# Mutating a nanobody against McbG

The target is Protein McbG from Escherichia coli.

Target sequence: MDIIEKRITKRHLSESELSGVNYYNCIFERIQLDNFNFRDCEFEKCRFVNCSIKNLKLNFFKLIDCEFKDCLLQGVNAADIMFPCTFSLVNCDLRFVDFISLRLQKSIFLSCRFRDCLFEETDLRKSDFTGSEFNNTEFRHSDLSHCDFSMTEGLDINPEINRILSIKIPQEAGLKILKRMGVVVGG

Starting nanobody, numbered sequentially rather than by an antibody scheme: QLQLVESGGGLVQAGGSLRLSCTASGSYLQMGWFRQGPGKEREFVASIRRSSGKTYYVDSVKGRFTISRDNAKNTLYLQMNSLKSEDTAVYYCAAQVEYRGRTTTHWGKGTRVTVSS

A model of the two together, with the target as the first chain:
Amino acid sequence: MDIIEKRITKRHLSESELSGVNYYNCIFERIQLDNFNFRDCEFEKCRFVNCSIKNLKLNFFKLIDCEFKDCLLQGVNAADIMFPCTFSLVNCDLRFVDFISLRLQKSIFLSCRFRDCLFEETDLRKSDFTGSEFNNTEFRHSDLSHCDFSMTEGLDINPEINRILSIKIPQEAGLKILKRMGVVVGG
Amino acid sequence: QLQLVESGGGLVQAGGSLRLSCTASGSYLQMGWFRQGPGKEREFVASIRRSSGKTYYVDSVKGRFTISRDNAKNTLYLQMNSLKSEDTAVYYCAAQVEYRGRTTTHWGKGTRVTVSS
Repeated sequence: MDIIEKRITKRHLSESELSGVNYYNCIFERIQLDNFNFRDCEFEKCRFVNCSIKNLKLNFFKLIDCEFKDCLLQGVNAADIMFPCTFSLVNCDLRFVDFISLRLQKSIFLSCRFRDCLFEETDLRKSDFTGSEFNNTEFRHSDLSHCDFSMTEGLDINPEINRILSIKIPQEAGLKILKRMGVVVGG
Repeated sequence: QLQLVESGGGLVQAGGSLRLSCTASGSYLQMGWFRQGPGKEREFVASIRRSSGKTYYVDSVKGRFTISRDNAKNTLYLQMNSLKSEDTAVYYCAAQVEYRGRTTTHWGKGTRVTVSS
């Protein structure tokens, strides 16, 4: 079932699961979902604005050219998202979101708050994290080369297990990298 | 345990065509092709979803490449027409399967495509 160029409201999502639905160029505005399952669903060129999405279950799920703006995303394991996977986040609050084994090169993740999140085995090369905050958030075995982390707070990258060629980082993050390398910084 | 066997790579003149094949040893949710050119990152090329047959293509190959499947042979195809030098790459077959409630990705060993002027 294809839904094209529609504004989706809460009444369209009254059940706890949707199956086999494909959204194209749709807008999801002020949607609140908890413990919801998008089984065999695809979202292409969709915008999610001011949504609160918690404990999302993803079975055979695709996101292509989607944007999340001013959203809360909590309790999502993105490892179950099928390729290709492309999306942007602007001014979003993410908590307990795991990005595992994803190819997210050149992604836009602006002014986001990542709390208790994990990036593992993730290709993030040339991505833009400008203005984002990181709290108890880890990067493991990921490629962060050429990322822009300008104006970020709380960034803590282990250079021994991540690729960091030419990353742009604030001084605080640079000092944390030196500390992990065993450098004692005075001052 | 899923095995993916690619074939069909080779040397071709610019403007020519090639057809790649990938045979899977078991069930899958989705299959697709990725490629890695000299000195470049591996990139997505095309995919086809088993359930719906729905396809996606990277913009640089739209209108030139066609992904298809033969369910009886459990085989994925990539028909590549109007080939350009920038299509020179090792092409990798990829399949996504469900394992213990999770989606996992399996990769072939790749097949080399060289496009000469």

All structures and binding effects described here are computed, not measured.

## 1. Q30N

Q: Will Q30N let the binder engage the target more strongly?

A: No, predicted binding is weaker. The binder's Gln30 hydrogen-bonds to target Lys62 and the Phe83 backbone, and rests against Met82 and Phe83. Asn30 keeps all of this except the packing against Phe83, probably because it is one carbon shorter. The starting design remains the reference, our basis for comparison.

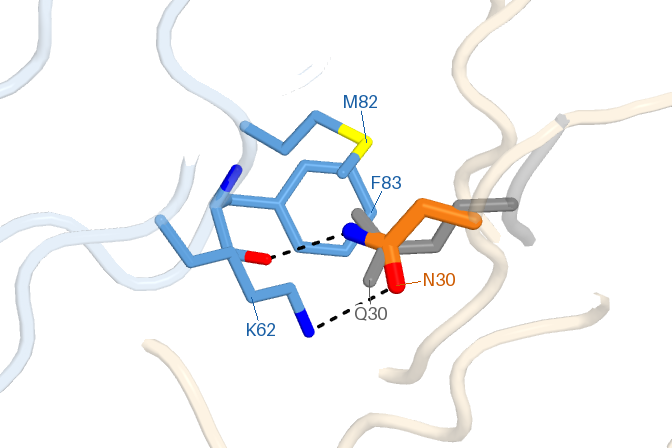
Q30N, with the old side chain gray, the new one orange, and target Lys62, Met82 and Phe83 blue. Only one of the repeated predictions is pictured each time, with dashes for its possible hydrogen bonds; the text follows the consensus of the predictions, so the two can differ.

## 2. Q30N, M31A, R49T, T103I

Q: Are Q30N, M31A, R49T and T103I together favourable or unfavourable for binding?

A: Favourable, by prediction. Binder Arg49 formed salt bridges with target Asp40 and Glu42 and contacted Phe60 and Lys62; the compact Thr49 instead hydrogen-bonds to Glu42 and Lys62. Binder Ile103 stays against target Asp80, as threonine did, and adds a hydrophobic contact with Phe60. Binder Asn30 again loses its packing against target Phe83, which residue 31 only grazes before and after.

Since Q30N alone was unfavourable, the other mutations presumably compensate, but none can be singled out. This mutant becomes the reference, with all four carried forward.

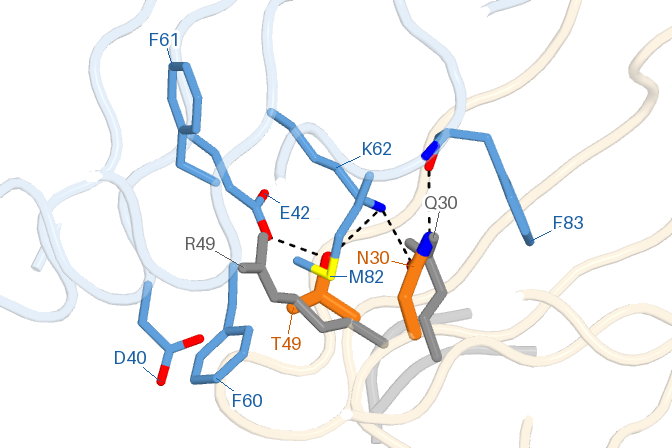
R49T and Q30N beside target Asp40, Glu42, Phe60, Lys62, Met82 and Phe83.

## 3. L29A

Q: Could L29A cost the binder some of its grip?

A: No, the modelled grip stays about as before. Binder Ala29 still touches target Phe60, as leucine did, while binder Ile103 shifts from Phe60 to target Met82. A large side chain seems unnecessary at position 29. With no clear gain, the reference keeps Leu29.

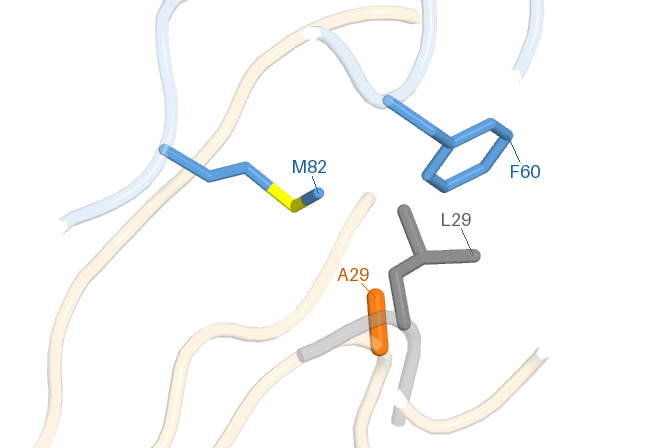
L29A with target Phe60 and Met82.

## 4. T49Y

Q: Where does the T49Y mutant land relative to the reference?

A: Far below it in predicted binding. Binder Tyr49 hydrogen-bonds to target Asp40 and the Phe60 backbone and lies against Lys62 and Met82, but gives up threonine's hydrogen bonds to Glu42 and Lys62. The bulky ring's new contacts apparently cannot replace that small polar link. Thr49 stays.

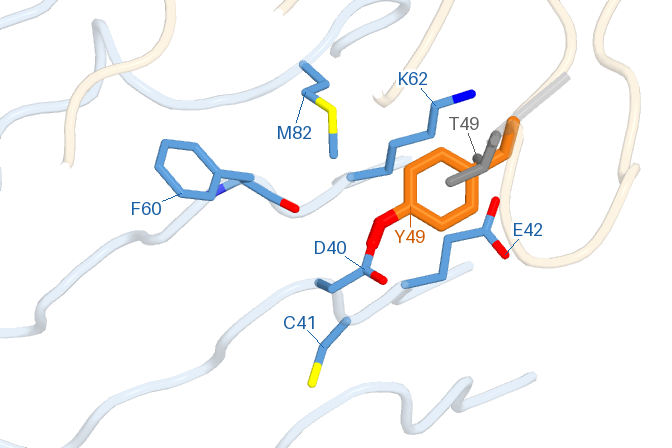
T49Y among target Asp40, Glu42, Phe60, Lys62 and Met82.

## 5. T49H

Q: Does T49H hurt binding?

A: Yes, it is predicted to hurt. Binder His49 also loses the hydrogen bonds to target Glu42 and Lys62, and merely brushes the surrounding surface. Both histidine and tyrosine can hydrogen-bond, so the likely problem is geometry: neither ring puts a polar group where threonine holds its hydroxyl. The reference is unchanged.

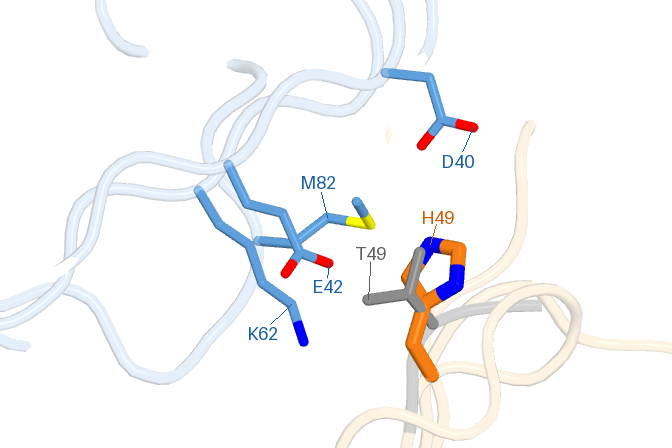
T49H near target Asp40, Glu42, Lys62 and Met82.

## 6. L29Y, N30Y, S47M, S52Y

Q: Suppose we introduce L29Y, N30Y, S47M and S52Y. What happens to binding?

A: Predicted binding falls sharply. In the reference, binder Leu29 meets target Phe60, binder Asn30 and Ser47 sit by target Phe83, and binder Ser52 skims target Glu42. The mutant cannot be placed reliably, so its contacts are unknown. Every mutation adds bulk, making crowding plausible, but the blame cannot be divided. None is kept.

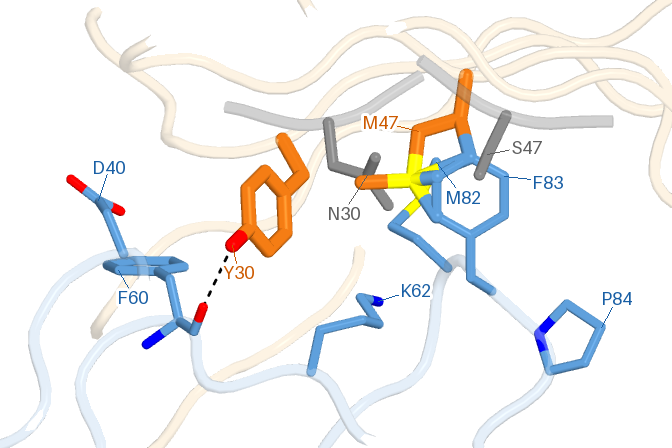
N30Y and S47M with target Phe60, Lys62, Met82, Phe83 and Pro84.

## 7. R102Q

Q: Will R102Q make the binder hold the target more strongly?

A: No, it is expected to hold less strongly. Binder Arg102 lies at the fringe of target Asp80 and Ile100, whereas Gln102 settles against target Ala79. The arginine formed a salt bridge with Asp80 in the starting design, so its positive charge may help even when direct contact is faint. Arg102 stays.

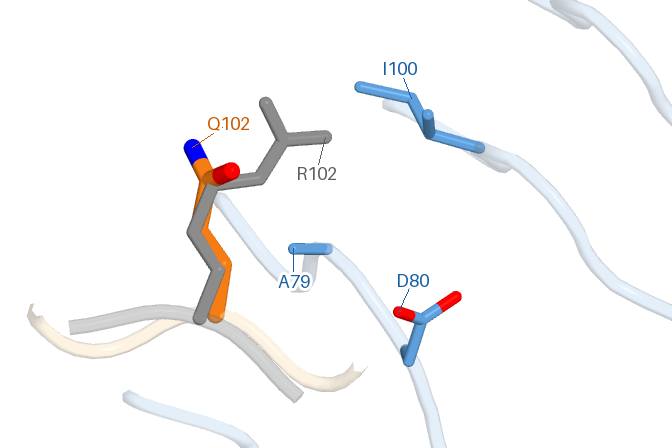
R102Q beside target Ala79, Asp80 and Ile100.

## 8. N30L, S51H, E98W, R102L

Q: Is the combination of N30L, S51H, E98W and R102L favourable or unfavourable?

A: Strongly unfavourable in the prediction. It removes the binder's Asn30 amide, which bonded to target Lys62 and the Phe83 backbone. It also replaces binder Glu98, against target Phe60, and binder Ser51 and Arg102, loosely beside target Asp40 and Asp80 respectively. No dependable bound structure emerges, so contacts cannot tell us which mutation matters most. The reference stands.

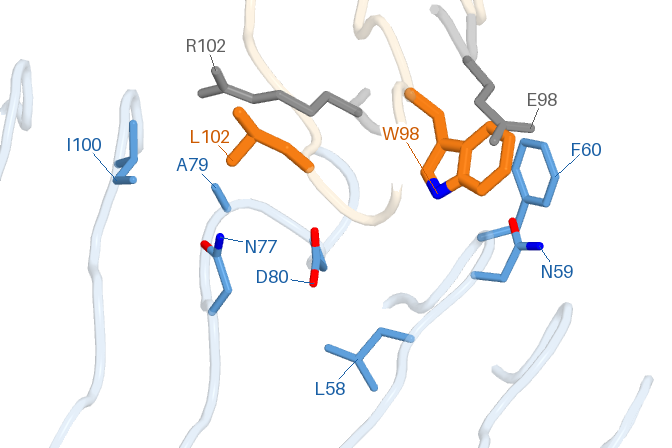
R102L and E98W with target Phe60, Asn77, Ala79, Asp80 and Ile100.

## 9. Y56E

Q: Could Y56E loosen the binder's grip?

A: Yes, the computed grip loosens. Binder Tyr56 hydrogen-bonds to target Glu42 and spreads across Glu44, Ile64 and Pro84. Glu56 still reaches Ile64 and Pro84, but sets a negative charge beside both target glutamates. Repulsion is a likely cause, and binder Thr49 also loses its bond to Glu42. Tyr56 is retained.

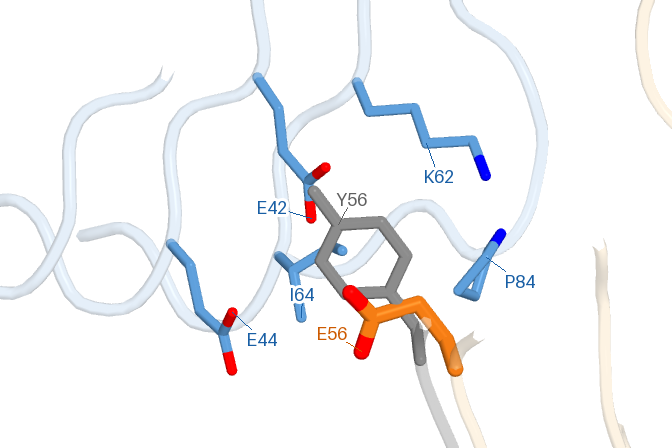
Y56E facing target Glu42, Glu44, Lys62, Ile64 and Pro84.

## 10. S51M

Q: Where does S51M place the binder relative to the reference?

A: Below it, as modelled. Binder Ser51 hardly reaches target Asp40, and Met51 finds no lasting partner, so local contacts do not explain the drop. Farther away, binder Glu41 trades target Arg125 for Lys126, and binder Arg42 loses its backbone hydrogen bond to target Arg103, though the link to this mutation is unclear. Ser51 stays.

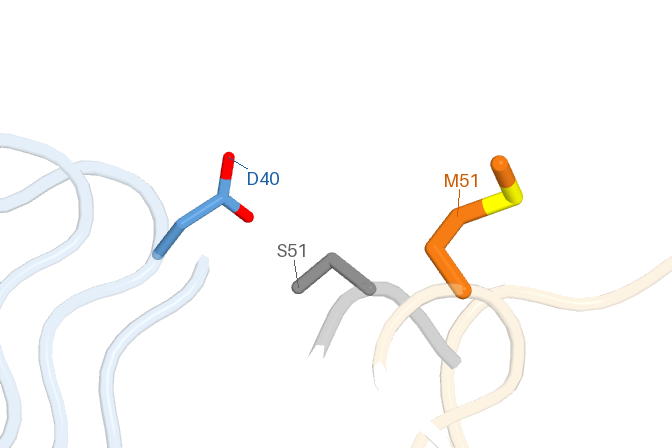
S51M with target Asp40.

## 11. N30L

Q: Does N30L on its own harm binding?

A: Yes, the predicted harm is large. Leucine is close to asparagine in size, but its side chain cannot make binder Asn30's hydrogen bonds to target Lys62 and the Phe83 backbone. The mutant has no trustworthy placement to inspect. Still, glutamine and asparagine both support a defined complex, suggesting that the amide matters. Asn30 stays.

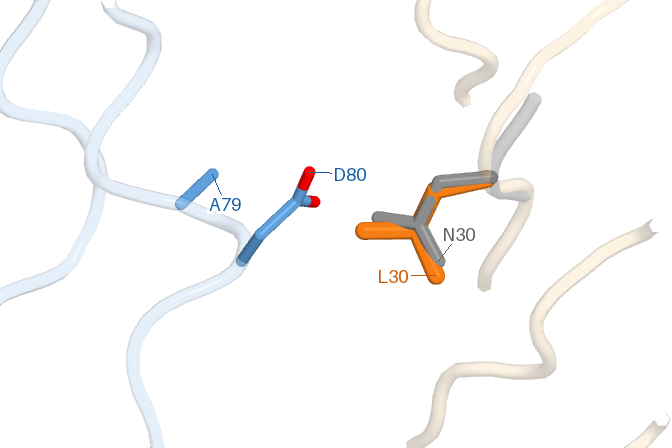
N30L with target Ala79 and Asp80, the old binder overlaid on the new pose.

## 12. K54R

Q: What happens to binding if we introduce K54R?

A: Predicted binding increases slightly. In the reference, binder Lys54 simply leans on target Asn22. Arg54 keeps that contact and adds salt bridges to target Asp2 and Glu42. The charge is the same, so arginine's longer reach and broad guanidinium group probably help it span these acids. This mutant becomes the reference.

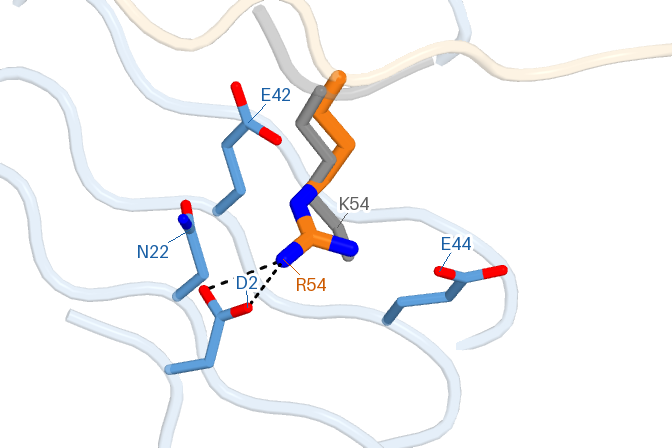
K54R near target Asp2, Asn22, Glu42 and Glu44.

## 13. I103E

Q: Will I103E strengthen the binder's engagement with the target?

A: No, modelled engagement is far weaker. Binder Ile103 nestles against target Phe60 and Asp80, with a backbone hydrogen bond to the latter. Glutamate would bring a negative charge beside an acid and a hydrophobic ring, where uncharged threonine and isoleucine both fit. That mismatch is only an inference, since the mutant's position is uncertain. Ile103 stays.

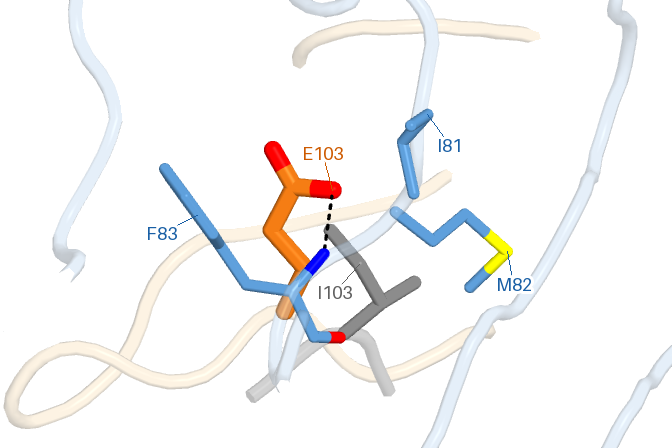
I103E with target Ile81, Met82 and Phe83, the old binder overlaid on the new pose.

## 14. R50V

Q: Is R50V favourable or unfavourable for binding?

A: Favourable, according to the prediction. Neither Arg50 nor Val50 of the binder makes sustained contact with the target, and binder Ile103 even loses its backbone hydrogen bond to target Asp80, so contacts do not explain the gain. Valine suits beta strands and might steady the segment carrying Thr49, but that is conjecture. R50V joins the reference.

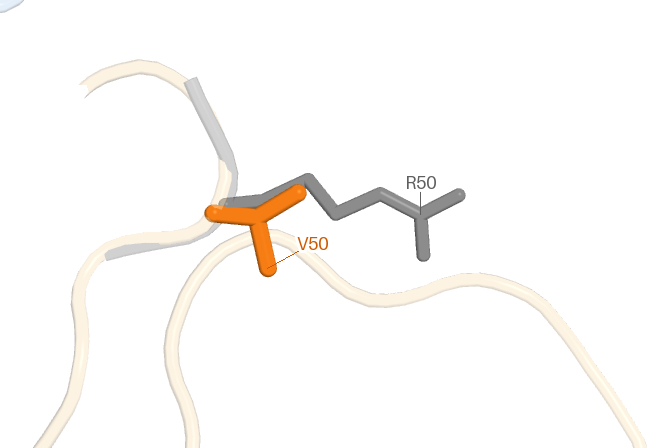
R50V, with no target residue close enough to be drawn.

## 15. N30V, A31M, T49W, R54H

Q: Could N30V, A31M, T49W and R54H together cost the binder some grip?

A: Yes, the predicted grip loosens greatly. The mutant replaces binder Asn30 and Thr49, both bonded to target Lys62, and binder Arg54, paired with target Asp2 and Glu42. Binder Ala31 only skims target Phe83. Disruption of the polar network is plausible, but there is no reliable complex to check and no mutation is isolated. None is carried forward.

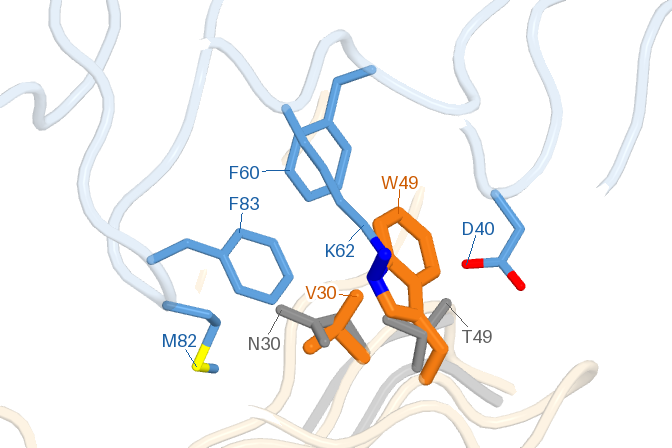
N30V and T49W with target Asp40, Phe60, Lys62, Met82 and Phe83, the old binder overlaid on the new pose.

## 16. A31M

Q: Where does A31M alone land relative to the reference?

A: On par in computed binding. Binder residue 31 makes only glancing contact with target Phe83, whether alanine or methionine. Elsewhere, binder Asn30 gains packing against Phe83, while binder Arg102 loses the salt bridge it makes with target Asp80 in this reference. Either side chain seems acceptable, and Ala31 stays.

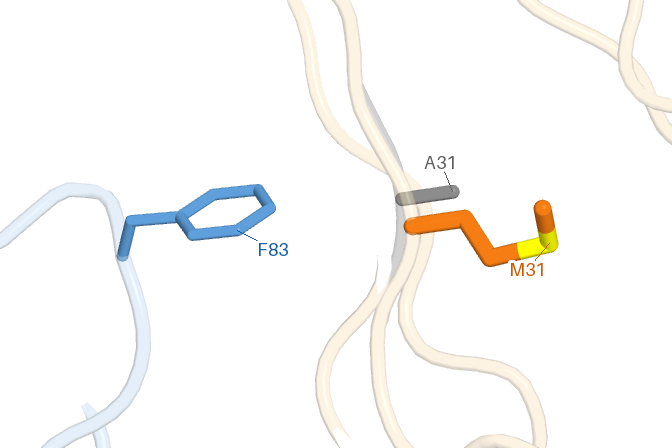
A31M beside target Phe83.

## 17. R54Y

Q: Does R54Y hurt binding?

A: Yes, binding is expected to suffer. Binder Tyr54 lies against target Asn22, Glu42, Lys62 and Ile64 and hydrogen-bonds to Glu44, but forfeits arginine's salt bridges to Asp2 and Glu42. Binder Tyr56 also loses its bond to Glu42. On this acidic patch, complementary charge appears to be worth more than broader packing. Arg54 stays.

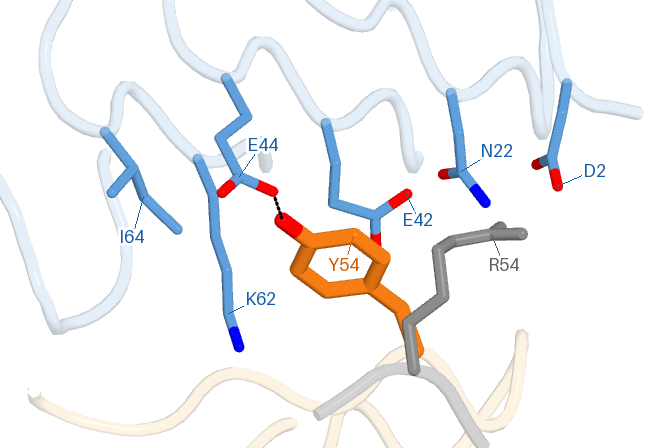
R54Y among target Asp2, Asn22, Glu42, Glu44, Lys62 and Ile64.

## 18. Q96M

Q: Say we introduce Q96M. What happens to binding?

A: Predicted binding decreases steeply. Binder Met96 fits against target Met82 and Phe83, as glutamine did, but cannot keep the hydrogen bond to the Phe83 backbone. Leaving that backbone group without its partner may be costly. Binder Tyr56 and Arg102 also lose their polar links to target Glu42 and Asp80 respectively. Gln96 stays.

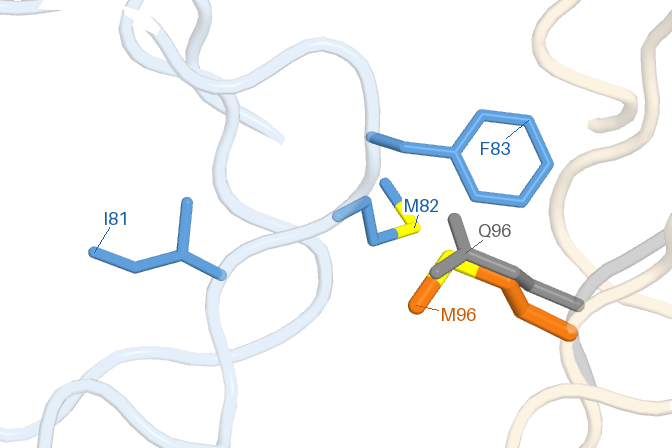
Q96M beside target Ile81, Met82 and Phe83.

## What McbG wants from a binder

The best design overall is mutant 14, carrying Q30N, M31A, R49T, R50V, K54R and T103I. It is predicted to bind far better than the starting nanobody, with moderate confidence in the modelled interface.

Final sequence: QLQLVESGGGLVQAGGSLRLSCTASGSYLNAGWFRQGPGKEREFVASITVSSGRTYYVDSVKGRFTISRDNAKNTLYLQMNSLKSEDTAVYYCAAQVEYRGRITTHWGKGTRVTVSS

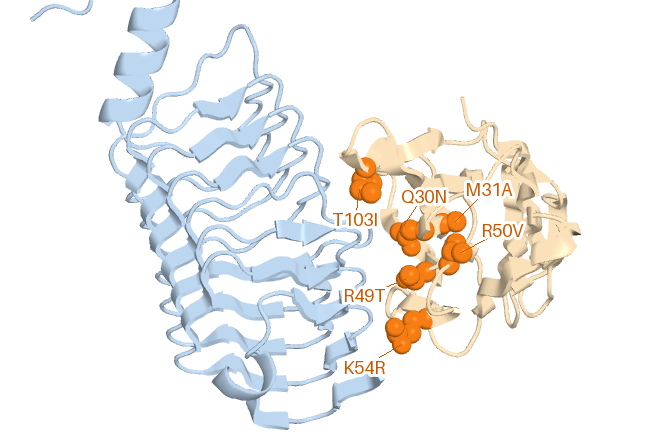
The whole final complex, with the target pale blue, the binder pale orange and side chains that differ from the start as orange spheres.

Around target Met82 and Phe83, the predictions favour hydrophobic packing combined with hydrogen bonds to the backbone. Binder Phe34, Phe44, Ser47 and Ala94 surround Phe83, though none is tested alone, while amides at binder positions 30 and 96 supply the bonds. The final design has Asn30, but glutamine does better in their only direct comparison.

Around target Glu42 and Lys62, the predictions favour a binder with a small hydroxyl side chain at 49, tyrosine at 56 and arginine, narrowly over lysine, at 54. Near target Phe60 and Asp80, they favour an uncharged residue such as isoleucine at binder position 103 and a positive one at 102. Binder positions 29 and 31 tolerate alanine, while valine at 50 and serine at 51 are preferred for reasons the contacts leave open.

The changes to avoid, on these predictions, are hydrophobic replacements for the binder's amides at 30 and 96, rings at 49, acids at 56 and 103, and loss of positive charge at 54 and 102.